Researcher: How does a nanobody grip a site that mixes greasy helix faces, charged side chains and a proline-rich loop? It has to cover the nonpolar patches while finding partners for the polar groups it buries. The target is a MazZ domain-containing dATP/dGTP diphosphohydrolase from Gammaproteobacteria.

Target sequence: MMREDTYPGLEADDFGGMTPIGNTIRDAWAFGLLPEGETCGGWTLRALQRVHEQVVAVWEDCEYDTARLPAEWRAAHERIHMAAIARALELGWKPEERELPPVPKPGGRD

Starting nanobody: EVQLVESGGGLVQAGGSLRLSCAASGFTDETLVEYWYRQAPGKEREWVAAINMKDGTRYADSVKGRFTISRDNSKNTVYLQMNSLKPEDTAVYYCNVFALEGGSDPEDYWGQGTQVTVSS

Predicted structure:
């Protein structure tokens, strides 16, 4: 049986992909795991999970610190995400109207 | 390593003004929204103001017209200009940055807070 759960592509996703899947795809562009501009339309969620695992491996290698990325990937990451955010804002995305962040726990450490 | 440091708090008489600063360091990628929150003794932390990356602003009703959020990207600093201060504005003021700085999803980063006390 063919898998029936597929991703509609970045262009059909909220505000051009301001979602966890869209964020993953753009990181995959920046890290050379997908060709830049690949919107993943029609991809199975299983295939996207494989991409996600590759993206997570990159973040784990740099201890989730963007400054530790190789210089070329860090530059691509900044450029790609800045462009996506600018387009999302043009489409009416208002990140300042999101649900307000949780209050930090009293007495928490690190 | 991301750090946010608030400054500019202090004691001021009602009707006075203060300008708070939030100096950001260690961010290498996009900040999406920058906020000011405050927490008065015995109360929950409440939102005060927000500024997005295109300088769009929002304010809580209780401060609208009296407070102004602004940003100086050359200094990586966000400001809260507080005018016509009232004793009810007494609180610890916190900056918060919602940013994509590690991992694929944006996260919230908090400063340590600065005390503002408005006397009658």
């Amino acid at each position: 049986m063919m898998r029936e759960d597929t991703y509609p592509g970045l262009e059909a996703d909220d505000f051009g992909g301001m979602t966890p899947i869209g964020n993953t795809i753009r990181d995959a562009w920046a890290f050379g795991l997908l060709p830049e501009g690949e919107t993943c339309g029609g991809w199975t969620l299983r295939a996207l999970q494989r991409v996600h695992e590759q993206v997570v491996a990159v973040w784990e290698d740099c201890e989730y610190d963007t400054a530790r990325l190789p210089a070329e990937w860090r530059a691509a990451h900044e450029r790609i995400h800045m462009a996506a955010i600018a387009r999302a804002l043009e489409l009416g995305w208002k990140p300042e109207e999101r649900e307000l962040p949780p209050v930090p726990k009293p007495g928490g450490r690190d | 390593e991301v750090q946010l440091v608030e400054s500019g708090g202090g004691l001021v008489q009602a009707g006075g003004s203060l300008r708070l600063s939030c100096a950001a360091s260690g961010f290498t990628d996009e900040t999406l929204v920058e906020y000011w929150y405050r927490q008065a003794p015995g109360k929950e932390r409440e939102w005060v103001a927000a500024i997005n990356m295109k300088d769009g602003t929002r304010y809580a009703d209780s401060v609208k017209g009296r407070f102004t959020i602004s940003r100086d990207n050359s200094k990586n600093t966000v400001y809260l200009q507080m005018n016509s201060l009232k004793p009810e504005d007494t609180a610890v003021y916190y900056c918060n940055v919602f940013a994509l700085e590690g991992g694929s999803d944006p996260e919230d980063y908090w400063g340590q807070g600065t005390q503002v006390t408005v006397s009658s």

Modeller: All structures and binding outcomes here are computational predictions, not measurements. Numbering runs sequentially along each chain, without an antibody scheme, and all mutations are in the binder.

Researcher: What does Gly103Pro do in CDR3?

Modeller: It is strongly disfavored by the calculation. Glycine only brushes the target's Asp27, Trp59 and Tyr64, yet the mutant has no reliable pose. Proline may forbid a backbone shape the loop needs.

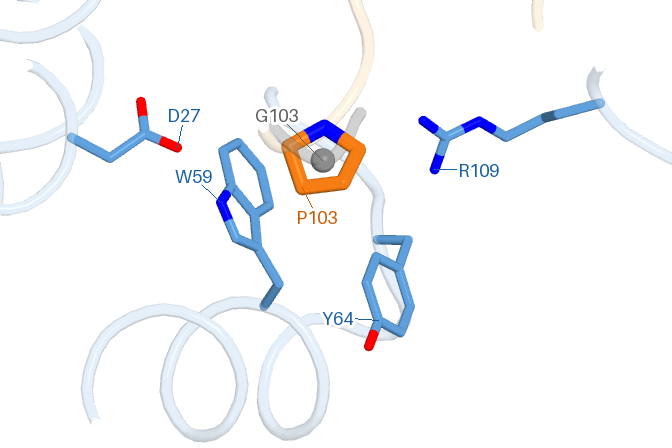
Gly103Pro near target Asp27, Trp59 and Tyr64, with old side chains gray, new ones orange and target residues blue. Only one of the repeated predictions is pictured each time, with dashes for its possible hydrogen bonds; the text goes by what most predictions agree on, which may be fewer bonds.

Researcher: And Met53Leu with Lys54Arg, in CDR2?

Modeller: Predicted binding is stronger, and this becomes the working design. Position 53 still rests on the target's helical Ile85 and Leu89, and position 54 on Leu89. Unchanged partners explain little, and neither mutation can be credited alone.

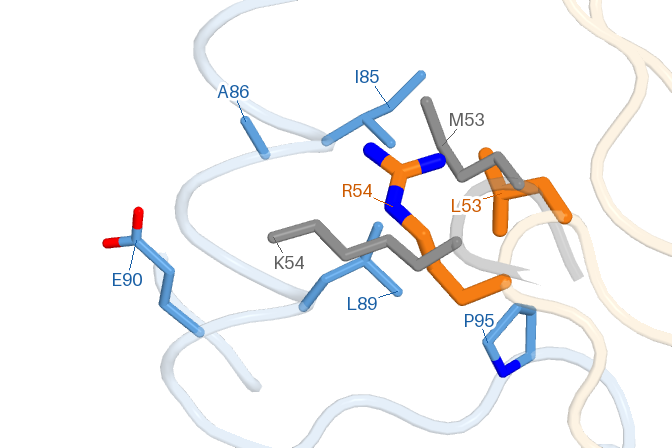
Met53Leu and Lys54Arg beside target Ile85, Ala86 and Leu89.

Researcher: What about Leu53Phe?

Modeller: Computed binding goes down, so leucine stays. Phenylalanine meets the same target residues, Ile85 and Leu89; perhaps a flat ring fits them less snugly than a branched chain.

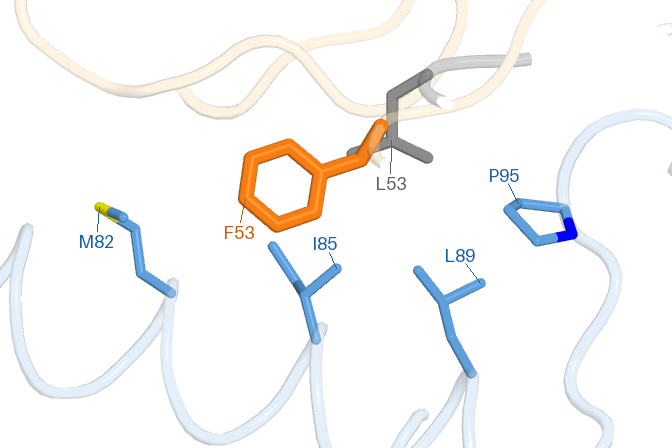
Leu53Phe with target Met82, Ile85 and Leu89.

Researcher: Suppose we combine Asp29Glu in CDR1 with Asp105Gly in CDR3?

Modeller: The modelled interface deteriorates sharply. Glu29 hydrogen-bonds to target His77 and lies against Glu78, where aspartate only grazed Thr66 and His77. But Gly105 gives up the hydrogen bond to target Asn23, and some packing on the target's Arg98, Leu100 and Pro101 disappears. These losses may outweigh the gains.

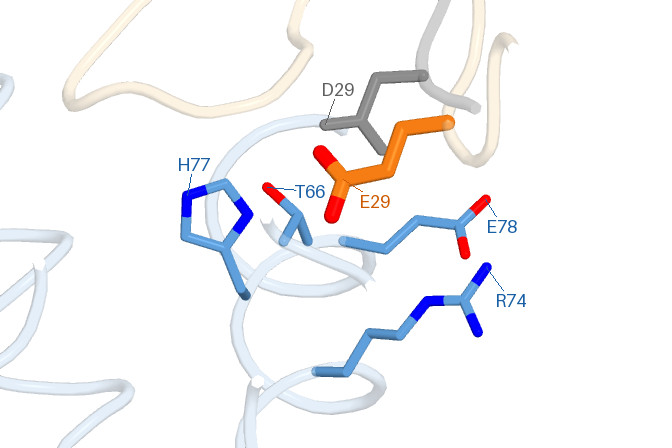
Asp29Glu among target Thr66, Arg74, His77 and Glu78.

Researcher: How does Leu32Thr with Arg58Asn fare?

Modeller: It comes out far behind in the prediction, with no trustworthy pose. Leu32 covers target Ile85 and Trp93, while Arg58 lies along target Glu96 and Glu97 and hydrogen-bonds to the Glu96 backbone. Shorter polar replacements could weaken either patch.

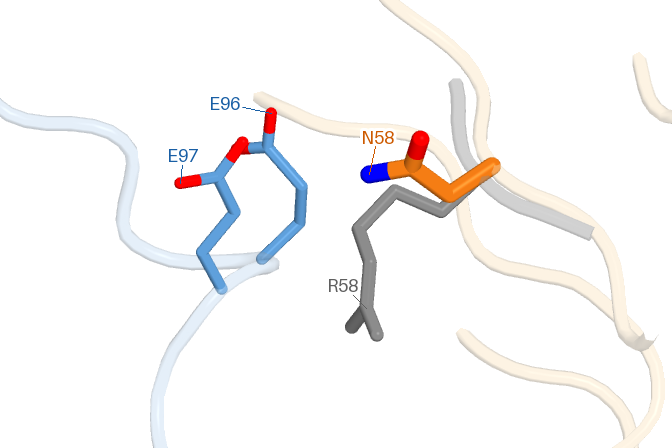
Arg58Asn laid onto the earlier design's pose, beside target Glu96 and Glu97.

Researcher: Take Gly103Arg together with Ser104Phe.

Modeller: Predicted binding is much weaker, and the binder's placement is uncertain. Ser104 hydrogen-bonds to target Asp27 and Trp59, and through its backbone to Asn23. Phenylalanine lacks the hydroxyl, and both mutations add bulk, so either could be responsible.

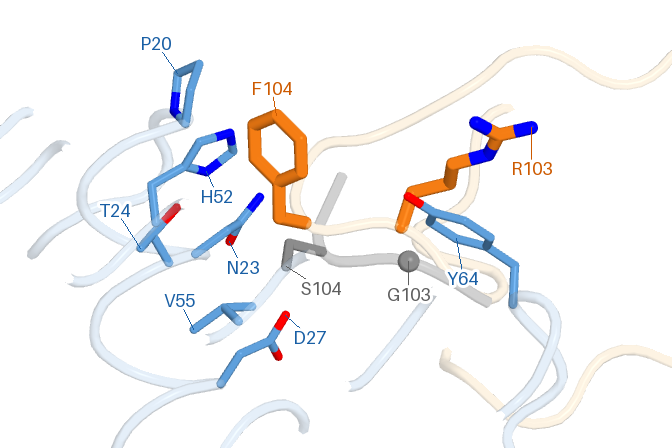
Ser104Phe and Gly103Arg near target Asn23, Asp27 and Tyr64.

Researcher: What happens with Leu53Asp and Asp108Glu?

Modeller: The calculation heavily disfavors the pair and settles on no dependable pose. Asp53 would bring charge to the target's nonpolar Ile85 and Leu89. Glu108 lengthens a CDR3 side chain that forms a salt bridge with target Arg98 and touches Pro101. Their effects cannot be separated here.

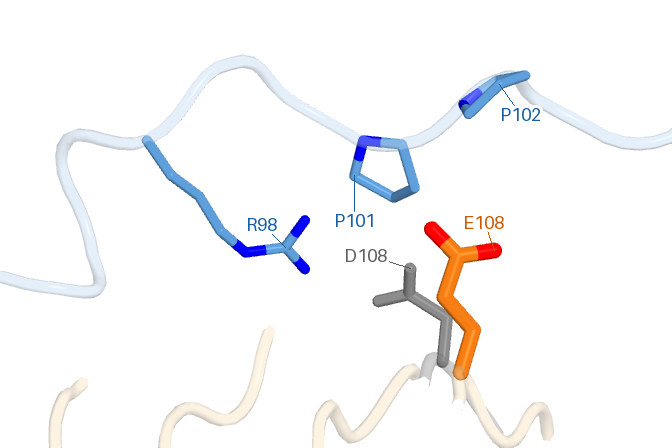
Asp108Glu laid onto the earlier design's pose, near target Arg98 and Pro101.

Researcher: And Gly103Arg alone?

Modeller: Computed binding drops steeply, again without a credible pose, so this mutation is damaging even with Ser104 intact. Together with proline, it suggests that the spot beside target Trp59 and Tyr64 needs glycine's small size or backbone freedom.

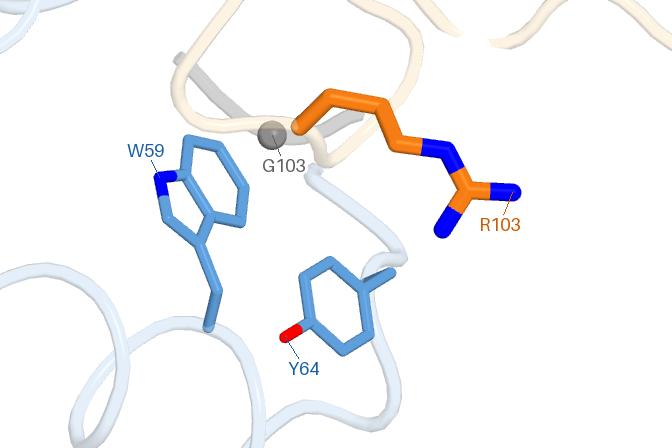
Gly103Arg beside target Trp59 and Tyr64.

Researcher: How about Asn52Tyr in CDR2 with Phe98Trp in CDR3?

Modeller: That mutant falls well behind in the prediction. The binder's Trp98 adds target Trp93 and Pro95 to phenylalanine's contact with Arg98. However, Tyr52 loses asparagine's hydrogen bond to target Glu96, and the binder's Val33 and Arg58 lose packing on Glu96 and Glu97, respectively. Disturbing that acidic loop may be the cost.

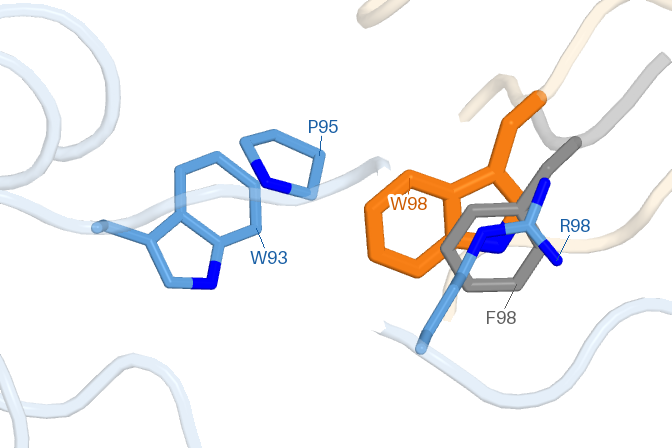
Phe98Trp with target Trp93, Pro95 and Arg98.

Researcher: What does Tyr35Gly do in CDR1?

Modeller: The modelled interface improves, and the working design takes on Gly35. Tyrosine hydrogen-bonds to target Arg98 and leans on it and Leu100, whereas glycine makes no lasting contact. The binder's Asn96 now hydrogen-bonds to Arg98 instead, so removing the ring may let that arginine settle better, despite small losses at target Asn23 and Pro101.

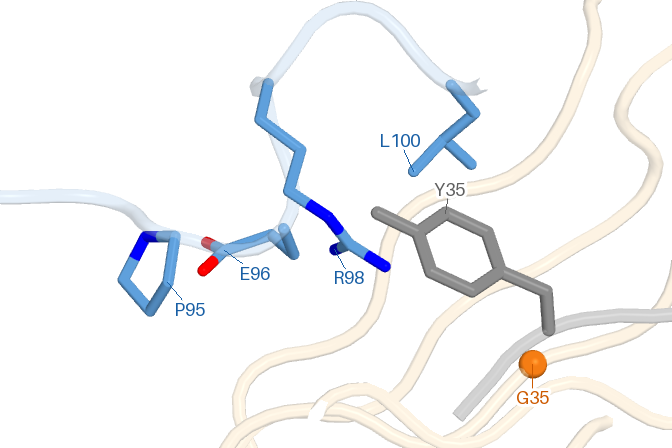
Tyr35Gly near target Glu96, Arg98 and Leu100.

Researcher: On that background, what about Asp108Glu by itself?

Modeller: Predicted binding is far weaker, and no convincing pose emerges. The charge is unchanged, so the salt bridge to target Arg98 probably depends on aspartate's shorter reach.

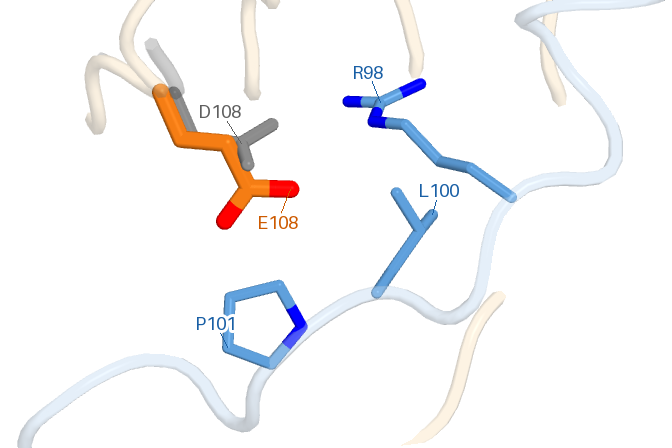
Asp108Glu laid onto the earlier design's pose, with target Arg98, Leu100 and Pro101.

Researcher: And going back to the starting residues with Leu53Met and Arg54Lys?

Modeller: Computed binding goes down, so Leu53 and Arg54 remain. Methionine reaches target Met82, Ile85 and Leu89, where leucine here meets only Leu89; lysine keeps arginine's Leu89 contact. The binder's Glu107 gains a salt bridge to target Arg109, but its Asp108 nears the like-charged target Asp110. The contacts give no clear explanation.

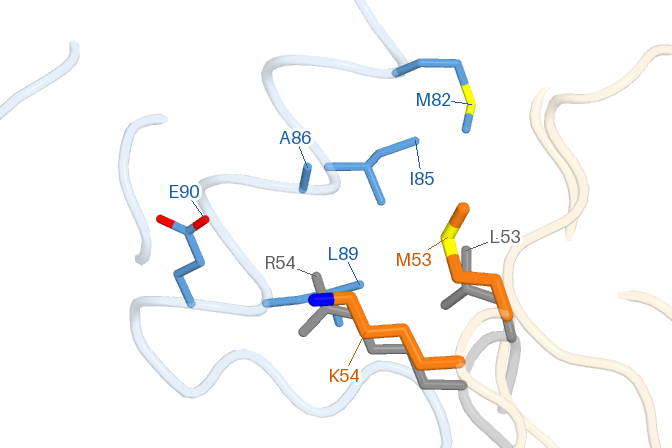
Leu53Met and Arg54Lys beside target Met82, Ile85 and Leu89.

Researcher: What of Glu30Ile in CDR1 with Phe98Trp?

Modeller: The pair is favored by the calculation, and both enter the working design. Glutamate hardly reaches target Met82, while isoleucine nestles against His81, Met82 and Ile85. Tryptophan keeps the contact with target Arg98 and adds Trp93, and the binder's Leu53 shifts from Leu89 to Met82 and Ile85. Better nonpolar coverage is a likely reason, though each mutation's share is unknown.

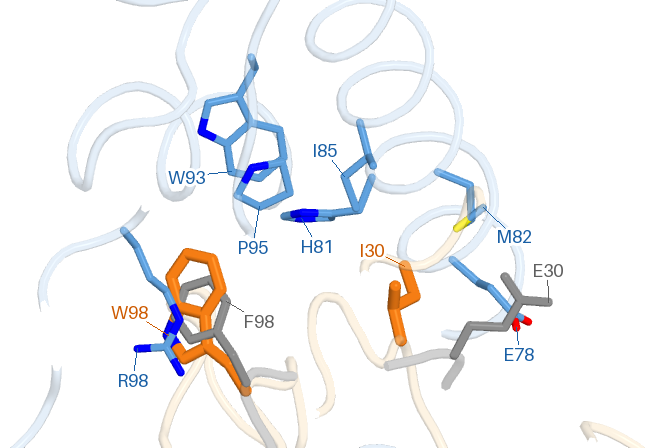
Glu30Ile and Phe98Trp with target His81, Met82, Ile85, Trp93 and Arg98.

Researcher: How does Asn96Asp in CDR3 compare?

Modeller: Predicted binding is about level, and Asn96 stays. The hydrogen bond to target Arg98 becomes a salt bridge, but the cost of stripping water from a charge may cancel the added attraction.

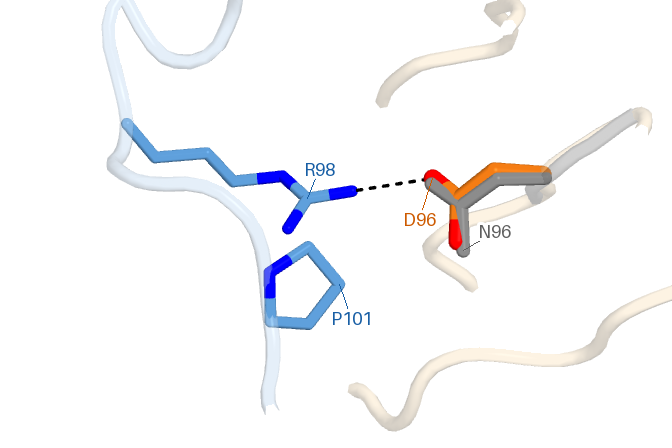
Asn96Asp near target Arg98 and Pro101.

Researcher: What about Gly102Trp with Gly103Leu?

Modeller: The prediction puts it far behind, with the pose left in doubt. The Gly102 backbone hydrogen-bonds to target Thr66, and Gly103 skims Asp27, Trp59, Tyr64 and His77. Large side chains probably cannot fit this close approach.

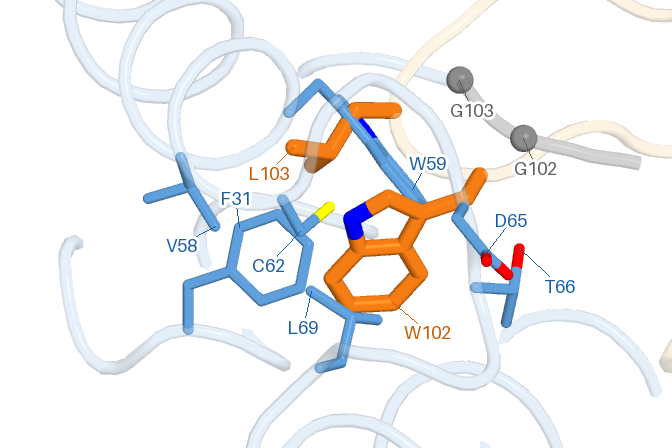
Gly102Trp and Gly103Leu laid onto the earlier design's pose, near target Trp59, Asp65 and Thr66.

Researcher: And Ile30Tyr?

Modeller: The modelled interface deteriorates. Tyrosine keeps target His81 and Met82 but loses Ile85, and the hydrogen bonds from binder Asp29 and Gly102 to target Thr66 vanish. The larger ring may nudge the neighboring loops out of place.

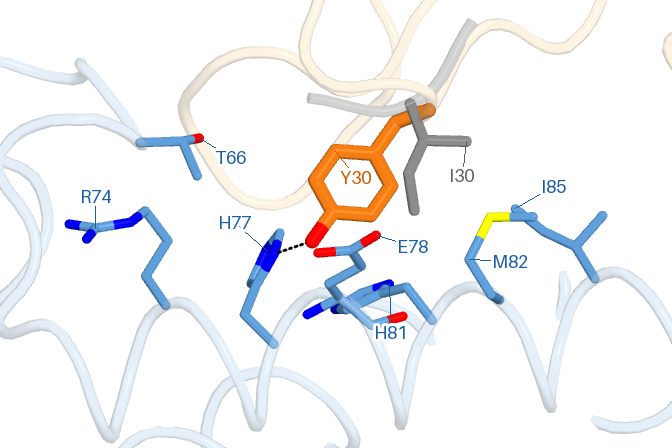
Ile30Tyr with target Thr66, His81, Met82 and Ile85.

Researcher: What does Gly102Met with Gly103Val give?

Modeller: Computed binding falls a long way. Both side chains lie against target Tyr64, but position 102 loses its backbone bond to Thr66. Ser104 regains a backbone bond to target Asn23 yet lets go of Trp59, and Asp105 releases Asn23. The new packing seems to disrupt the loop's polar network.

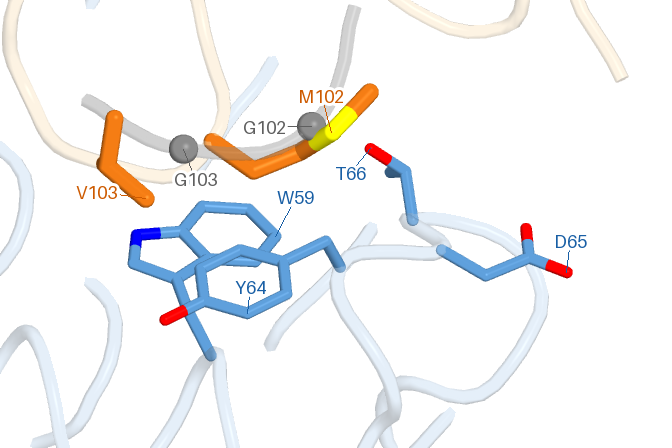
Gly102Met and Gly103Val beside target Trp59, Tyr64 and Thr66.

Researcher: Which design is best overall?

Modeller: The one carrying Glu30Ile, Tyr35Gly, Met53Leu, Lys54Arg and Phe98Trp. It comes out far ahead of the start in the prediction, with a confidently modelled interface.

Final nanobody: EVQLVESGGGLVQAGGSLRLSCAASGFTDITLVEGWYRQAPGKEREWVAAINLRDGTRYADSVKGRFTISRDNSKNTVYLQMNSLKPEDTAVYYCNVWALEGGSDPEDYWGQGTQVTVSS

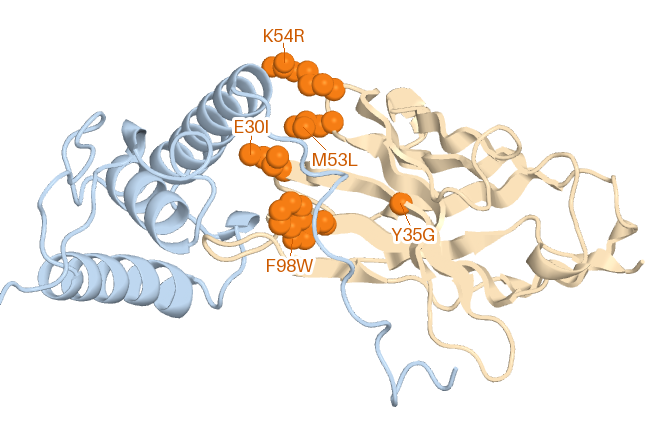
The whole final complex, with the target pale blue, the binder pale orange and side chains that differ from the start as orange spheres.

Researcher: So what does this target want from a binder?

Modeller: The predictions favor aliphatic side chains at binder positions 30, 32 and 53 over the target's helical patch around Met82 and Ile85, with Arg54 against Leu89. Around target Arg98 they favor the short Asp108, asparagine or aspartate at 96, and room at 35; the binder's Trp98 spans that arginine and Trp93. Binder Asn52 and Arg58 hold target Glu96, while framework Tyr37, Arg45, Trp47 and Trp110 cover the target's proline-rich stretch, though these framework positions are untested. In CDR3, the favored designs keep Gly102 and Gly103, with Ser104 and Asp105 hydrogen-bonding to the target's Asn23, Asp27 and Trp59.

The calculations argue against replacing Gly103, lengthening Asp108, or putting tyrosine at 30 or phenylalanine at 53. They also disfavor the mutants that gain packing while giving up the side-chain hydrogen bonds of Asn52, Ser104 or Asp105.